Researcher: The target is a Vibrio protein with a 2Fe-2S iron-sulfur cluster binding domain: MTYKIIIKPSNVEFTCDSGQTILSAAIEQGIMLPFRCKVGACMTCICKMIEGDVEYQLEPMLTNKERQQGWIFPCQAYAKSHLILTFEE

The starting design is a 93-residue minibinder: GPNSGAYAAILAKNGEKEFEEVRRVYMQMVAEDPDLLEEWAELVEEDPDAADDIIDGMYEKVKDYIDPNLKELAKEMARRIIELAVAVLKKQR

Here is the predicted structure of the unmutated complex.
Amino acid sequence: MTYKIIIKPSNVEFTCDSGQTILSAAIEQGIMLPFRCKVGACMTCICKMIEGDVEYQLEPMLTNKERQQGWIFPCQAYAKSHLILTFEE
Amino acid sequence: GPNSGAYAAILAKNGEKEFEEVRRVYMQMVAEDPDLLEEWAELVEEDPDAADDIIDGMYEKVKDYIDPNLKELAKEMARRIIELAVAVLKKQR
């Protein structure tokens, strides 16, 4: 399953297969997203999901409050729908 | 999701402030030497029985910056960090 990812406010778009992380998809397509550790341990990749749904193979290092507010780690997250993301919140 | 039971249990014993505090300590350690995390993950991926020793070593490296009452949280967080890093290695193969 392939999903569209839109980054606001830039309107950069790329696609993400359900079998790869959001970061991996971005790297393959030459889209620059922030990262350092690739494991959600350093918070560098964090962004806010405005719309959509993600899942993780292992529970992310986010508090319940952070998850409820829409924070995700693209380096660990798999898209379960089309997504709208922002790094400006 | 998978693994949520053990992680949720540790979080329930501690507040979000304690979680964020310990997370911050490990984040600084990882930021200072990202290659060390990769080396640890390689050792655990090759020999899963080494995981407890690696986790203990991670805790020993940071324990002076962590409230001793948060030792269980700190060790479980180290375990989660290693699990995440090993999962990344397996996908890169």
């Amino acid at each position: 399953m392939t999903y569209k990812i839109i980054i606001k406010p830039s309107n950069v778009e790329f696609t993400c297969d359900s079998g790869q992380t959001i970061l991996s998809a971005a790297i393959e397509q030459g889209i620059m997203l922030p990262f350092r550790c690739k494991v959600g341990a350093c918070m560098t990749c964090i962004c806010k999901m405005i719309e959509g749904d993600v899942e993780y193979q292992l529970e992310p290092m986010l508090t319940n409050k952070e998850r409820q507010q829409g924070w995700i780690f693209p380096c660990q997250a798999y898209a379960k729908s089309h997504l709208i993301l922002t790094f400006e919140e | 999701g998978p693994n949520s039971g053990a992680y949720a249990a540790i979080l329930a014993k501690n507040g979000e402030k304690e979680f964020e505090e310990v997370r911050r300590v490990y984040m600084q350690m990882v930021a200072e030497d990202p290659d060390l995390l990769e080396e640890w993950a390689e050792l655990v991926e090759e020999d899963p029985d080494a995981a407890d020793d690696i986790i203990d070593g991670m805790y020993e490296k940071v324990k002076d910056y962590i409230d001793p009452n948060l030792k269980e949280l700190a060790k479980e967080m180290a375990r989660r960090i290693i699990e995440l890093a090993v999962a990344v290695l397996k996908k890169q193969r």

Where do they meet?

Modeller: Mostly on two target loops. One runs from Arg36 to Thr44 and presents Val39, Ala41, Cys42 and Met43. The other runs from Gln57 to Thr63, with Met61 central, and leads into a short helix carrying Glu66. The binder faces them mainly with helices 2 and 5. Every structure and binding effect here is inferred by computation, not observed.

Researcher: The first round changes arginine 80 to serine and glutamate 83 to arginine, in helix 5. Arg80 hydrogen-bonds to the target's Glu59 backbone, and Glu83 grazes Leu58. Is this worth synthesizing for tighter binding?

Modeller: No, it is predicted to bind worse, with no reliable placement on the target. Serine is probably too short to reach Glu59, but either mutation could be responsible.

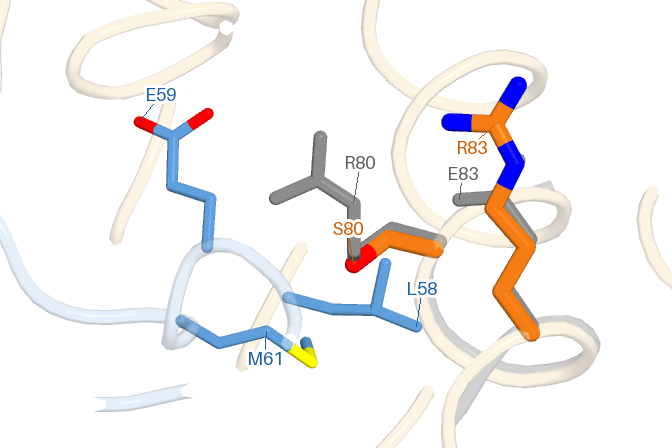
Arginine 80 to serine and glutamate 83 to arginine near Leu58, Glu59 and Met61, with old side chains gray, new ones orange and target residues blue. Only one of the repeated predictions is pictured each time, with dashes for its possible hydrogen bonds; the discussion ignores those that don't recur across predictions.

Researcher: Glycine 5, in helix 1, has no consistent target contact. Does changing glycine 5 to lysine reduce binding?

Modeller: No, predicted binding holds. The lysine finds no lasting partner either, and the starting design remains the parent.

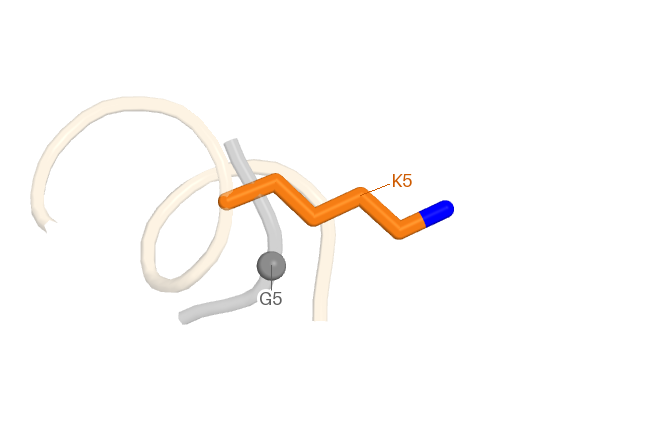
Glycine 5 to lysine, with no target residue near enough to draw.

Researcher: Take glutamate 16 to arginine with valine 88 to leucine. Glu16, in helix 2, rests on the target's Thr63 and hydrogen-bonds to the Lys65 backbone. Val88, in helix 5, meets Val39. Does the pair enhance binding?

Modeller: No, predicted binding falls sharply, and no credible complex emerges. An arginine near the target's Lys65 might be repelled, though the mutations are not separated.

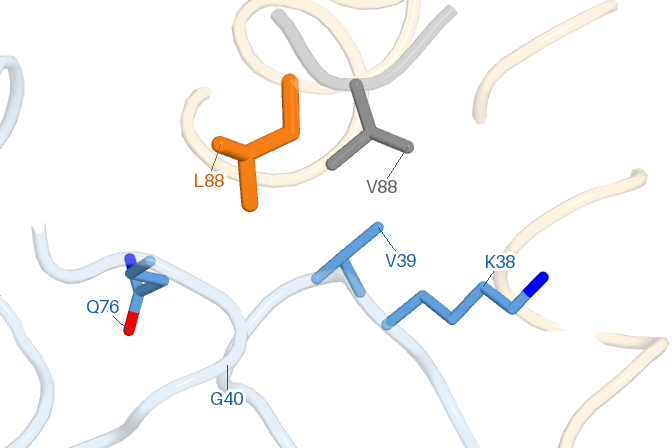
Valine 88 to leucine beside the target's Lys38, Val39, Gly40 and Gln76.

Researcher: Phe19, in helix 2, lies against the target's Met61, Leu62 and Thr63. Does phenylalanine 19 to lysine tighten or loosen the modelled complex?

Modeller: It loosens it, leaving the binder's position uncertain. The ring covers a largely nonpolar patch, where a charged side chain would probably lose water without gaining a partner.

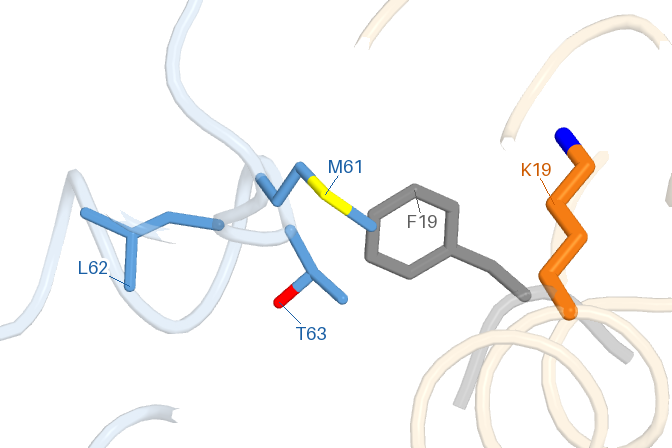
Phenylalanine 19 to lysine beside the target's Met61, Leu62 and Thr63.

Researcher: Asn3, in helix 1, touches the target's Leu58. How does asparagine 3 to serine stack up against the parent?

Modeller: Roughly level in predicted binding, so the parent stays. Serine loses that contact, which suggests it contributes little.

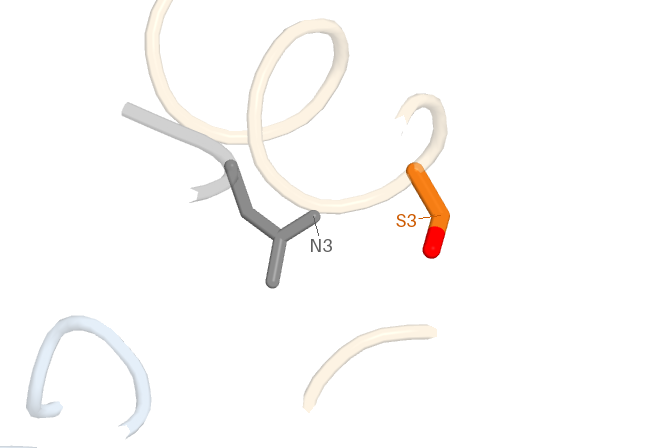
Asparagine 3 to serine, with the old binder overlaid on the new pose and no target residue in range.

Researcher: Ala85, in helix 5, just brushes the target's Val39. Which way does alanine 85 to tryptophan move binding?

Modeller: Downward, by prediction, with no dependable binding arrangement. There may be too little room beside Val39 for such a large ring.

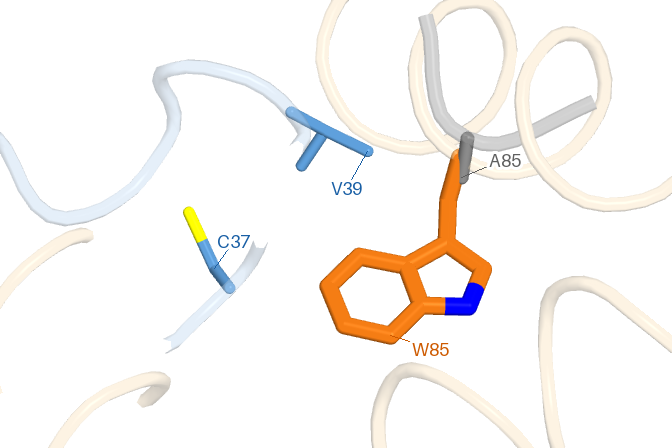
Alanine 85 to tryptophan near the target's Cys37 and Val39.

Researcher: Next come arginine 23 to aspartate and leucine 37 to aspartate. Arg23, in helix 2, lies along the target's Met43 and Met61, hydrogen-bonds to the Met61 backbone and forms a salt bridge with Glu66. Leu37, in helix 3, skims Val39. Is this one worth making?

Modeller: No, it is expected to bind far worse, and the model cannot place it convincingly. Aspartate 23 would face Glu66 with a like charge, while aspartate 37 would bring charge toward nonpolar Val39. Either could do harm.

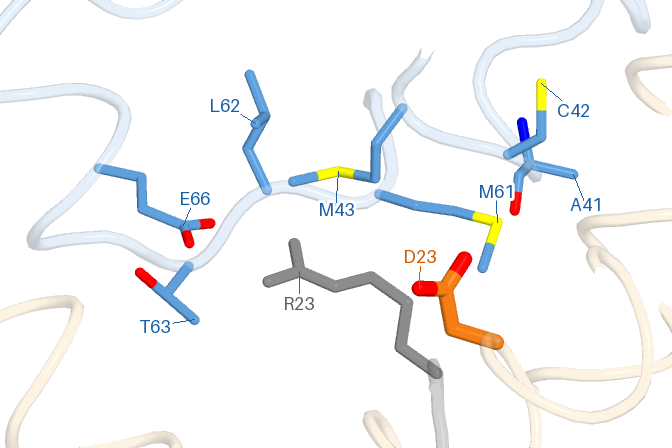
Arginine 23 to aspartate, overlaid on the parent's pose, near target residues including Met43, Met61 and Glu66.

Researcher: Now glycine 5 to lysine returns, with tyrosine 7 to valine. In helix 1, Gly5 has no regular contact and Tyr7 only grazes the target's Met61. Does this reduce binding?

Modeller: No, it increases predicted binding, and this becomes the parent. Val7 nestles against Glu59 and Met61, and the binder's backbone at Val7 and Ala8 hydrogen-bonds to Glu59. Leu11 gains contact with the target's Thr63, and Val30 with Ala41. Lys5 merely brushes Glu59 and was neutral alone, so valine is the likelier cause. Its smaller size may let helix 1 approach the loop.

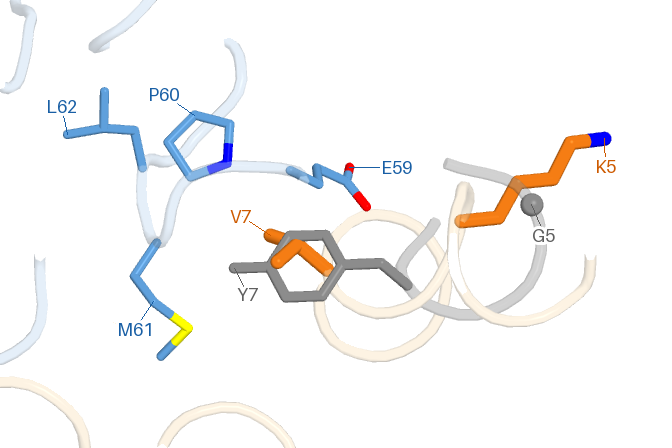
Tyrosine 7 to valine and glycine 5 to lysine, with the target's Glu59, Pro60, Met61 and Leu62.

Researcher: What about glutamate 20 to lysine with leucine 84 to methionine? Glu20, in helix 2, touches the target's Thr63 and sits near the like-charged Glu66. Leu84, in helix 5, meets Leu58. Is binding enhanced?

Modeller: Yes, predicted binding improves, and both carry forward. Lys20 keeps the Thr63 contact without the charge conflict. Met84 reaches Val39, Gly40, Leu58 and Met61, while the binder's Leu37 and Ala85 settle against Val39. Less repulsion and a flexible chain spanning both loops are each plausible causes.

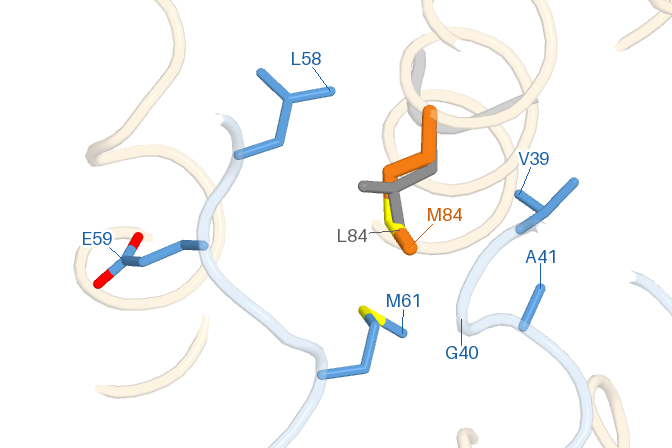
Leucine 84 to methionine among target residues including Val39, Gly40, Leu58 and Met61.

Researcher: Met27, in helix 2, covers the target's Ala41, Cys42, Met43 and Met61. In the model, does methionine 27 to phenylalanine tighten or loosen the complex?

Modeller: It tightens it, giving a new parent. Phe27 touches the same residues, and the binder's Met84 loses Met61, so contacts alone do not explain the gain. A broad, rigid ring may fit this nonpolar surface more snugly.

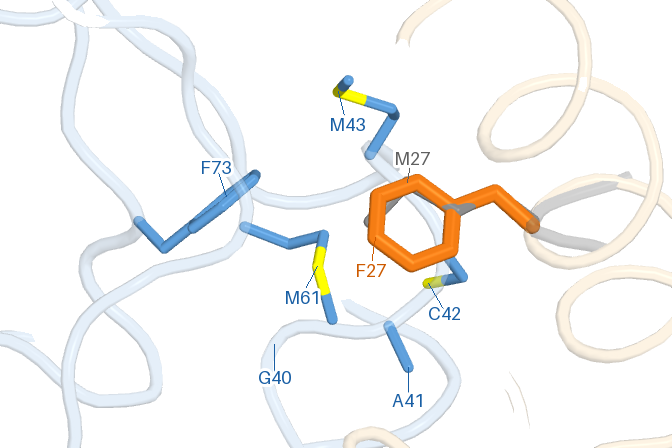
Methionine 27 to phenylalanine near target residues including Ala41, Cys42, Met43 and Met61.

Researcher: Arg23 still engages the target's Met43, Met61 and Glu66. How does arginine 23 to histidine compare with the parent?

Modeller: Far behind in predicted binding, with no trustworthy complex. Histidine is shorter and mostly uncharged, so it probably cannot bridge the Met61 backbone and Glu66.

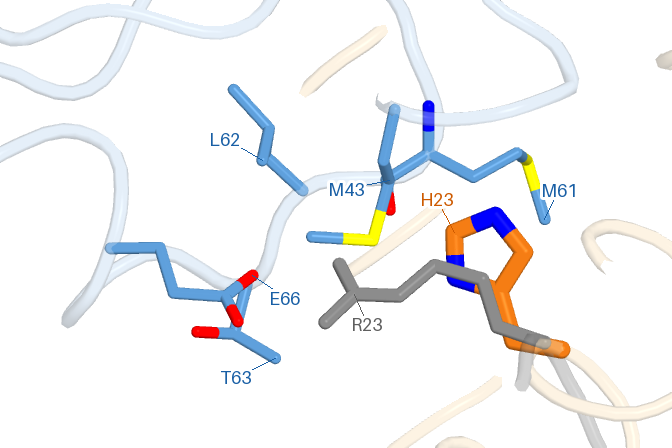
Arginine 23 to histidine near the target's Met43, Met61, Leu62, Thr63 and Glu66.

Researcher: And for arginine 23 to leucine, with those same starting contacts, what is the direction of any change?

Modeller: Steeply downward in the prediction, again without a settled position. Leucine could suit the methionines but offers no side-chain hydrogen bond or salt bridge. Arginine's reach and charged tip both appear to matter.

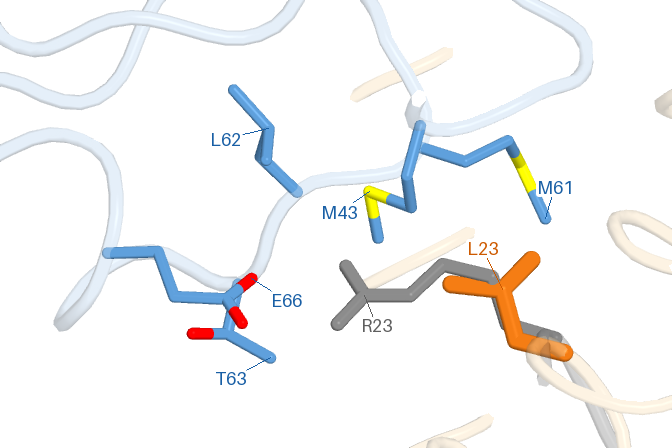
Arginine 23 to leucine near the target's Met43, Met61, Leu62, Thr63 and Glu66.

Researcher: Val88 rests on the target's Val39. Is valine 88 to tyrosine worth synthesizing for tighter binding?

Modeller: Probably not; computed binding looks about the same, and the parent stands. Tyrosine keeps Val39 and adds Lys38, so there seems to be room here but little reward for filling it.

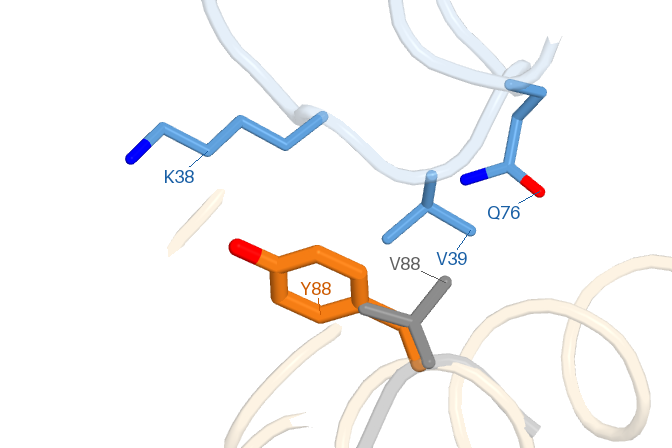
Valine 88 to tyrosine beside the target's Lys38, Val39 and Gln76.

Researcher: Consider glutamate 16 to leucine with phenylalanine 27 to methionine. Glu16 touches the target's Thr63, and Phe27 covers Ala41, Cys42, Met43 and Met61. Does this reduce binding?

Modeller: Yes, predicted binding drops greatly. Both positions keep their partners, and Met84 regains Met61. But helix 1 loses the backbone bonds from Val7 and Ala8 to Glu59, and Leu11 leaves Thr63. Restoring methionine undoes an earlier gain, and leucine 16 may add to the loss, though their shares are unclear.

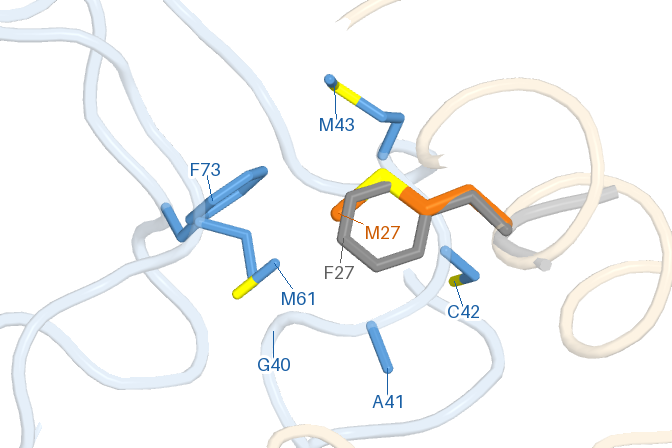
Phenylalanine 27 to methionine near target residues including Ala41, Cys42, Met43 and Met61.

Researcher: Ala85 now sits against the target's Val39. Does alanine 85 to aspartate enhance binding?

Modeller: No, predicted binding is much weaker, and no convincing complex forms. Burying a charge against valine is probably costly. Together with the tryptophan result, this suggests a small, nonpolar position.

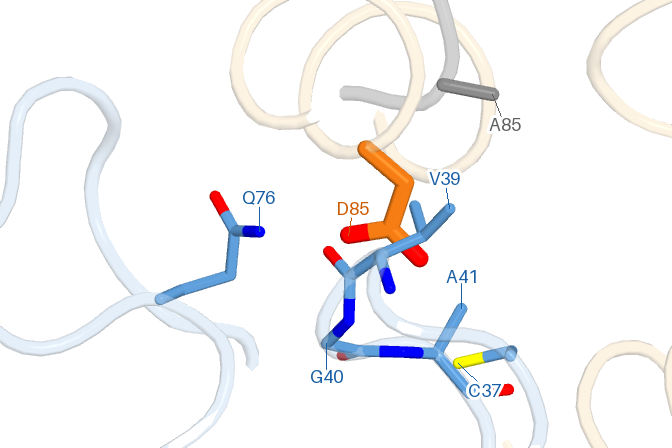
Alanine 85 to aspartate, overlaid on the parent's pose, near target residues including Cys37, Val39 and Ala41.

Researcher: Phe27 lies over the target's Ala41, Cys42, Met43 and Met61. Is the modelled complex tighter or looser with phenylalanine 27 to glutamate?

Modeller: Much looser. Glu27 keeps Cys42 and Met43 but loses Ala41 and Met61, and the backbone bonds from the binder's Ala6 and Ala8 to Glu59 disappear. A carboxylate probably suits this greasy patch poorly, and the disturbance seems to reach helix 1.

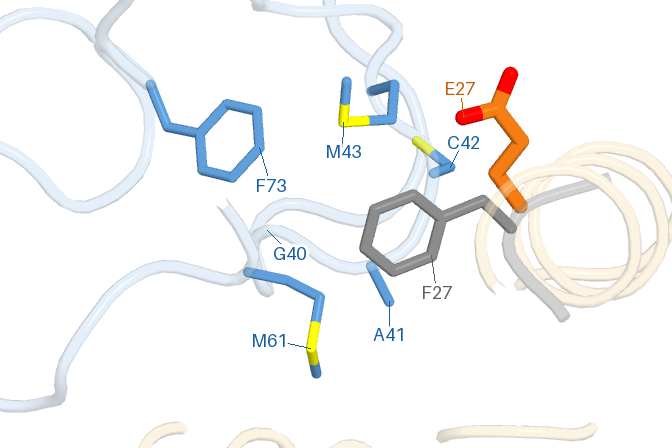
Phenylalanine 27 to glutamate near target residues including Ala41, Cys42, Met43 and Met61.

Researcher: Take arginine 80 to glutamine with valine 88 to alanine. Arg80 hydrogen-bonds to the target's Glu59 backbone and leans on Met61, while Val88 meets Val39. How does this stack up?

Modeller: About level with the parent in predicted binding, so neither is kept. Gln80 retains Met61 without the hydrogen bond, Ala88 only skims Lys38 and Val39, and the binder's Val30 loses Cys42. These contacts seem dispensable in this parent.

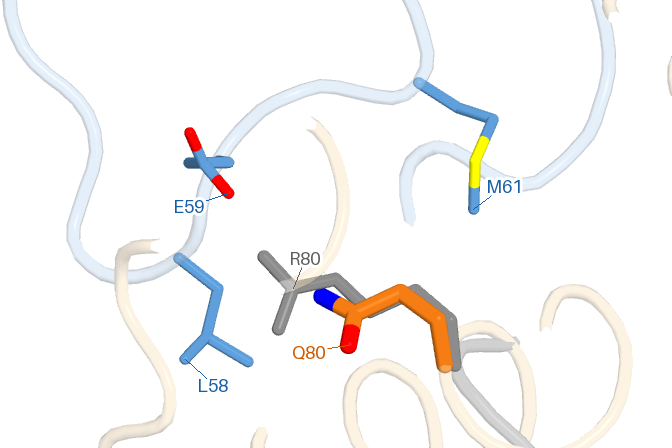
Arginine 80 to glutamine near the target's Leu58, Glu59 and Met61.

Researcher: Which design comes out best overall?

Modeller: The one carrying Lys5, Val7, Lys20, Phe27 and Met84. It is predicted to bind far better than the start, with a confidently modelled interface: GPNSKAVAAILAKNGEKEFKEVRRVYFQMVAEDPDLLEEWAELVEEDPDAADDIIDGMYEKVKDYIDPNLKELAKEMARRIIEMAVAVLKKQR

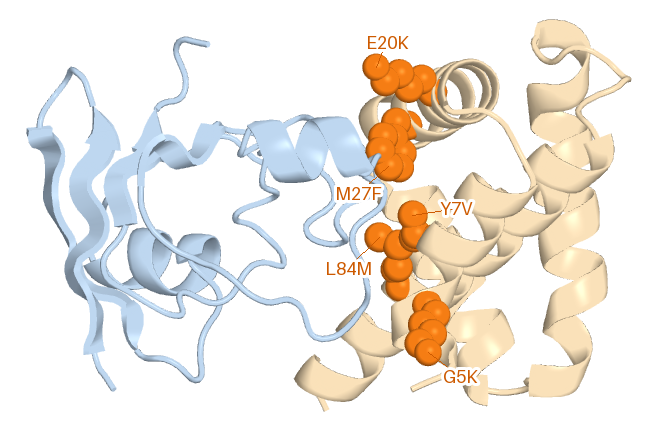
The final complex, with the target pale blue, the binder pale orange and side chains that differ from the start as orange spheres.

Researcher: So what does this target want from a binder?

Modeller: The predictions favor nonpolar cover over both loops, anchored by specific polar bonds. On helix 2, keep Arg23 for the target's Met61 backbone and Glu66, with aromatic rings at 19, against Met61 and Thr63, and at 27, over Ala41 to Met43. Valine at 7 appears to let the helix 1 backbone bond to Glu59. Near Val39, keep Ala85 small and nonpolar. Lys20 and Met84 are favored as a pair.

The predictions disfavor replacing Arg23, putting charge at 19, 27 or 85, and adding bulk at 85. Glu16 is safest retained, although it only changed alongside other mutations. Binder positions 3, 5 and 88 look more forgiving.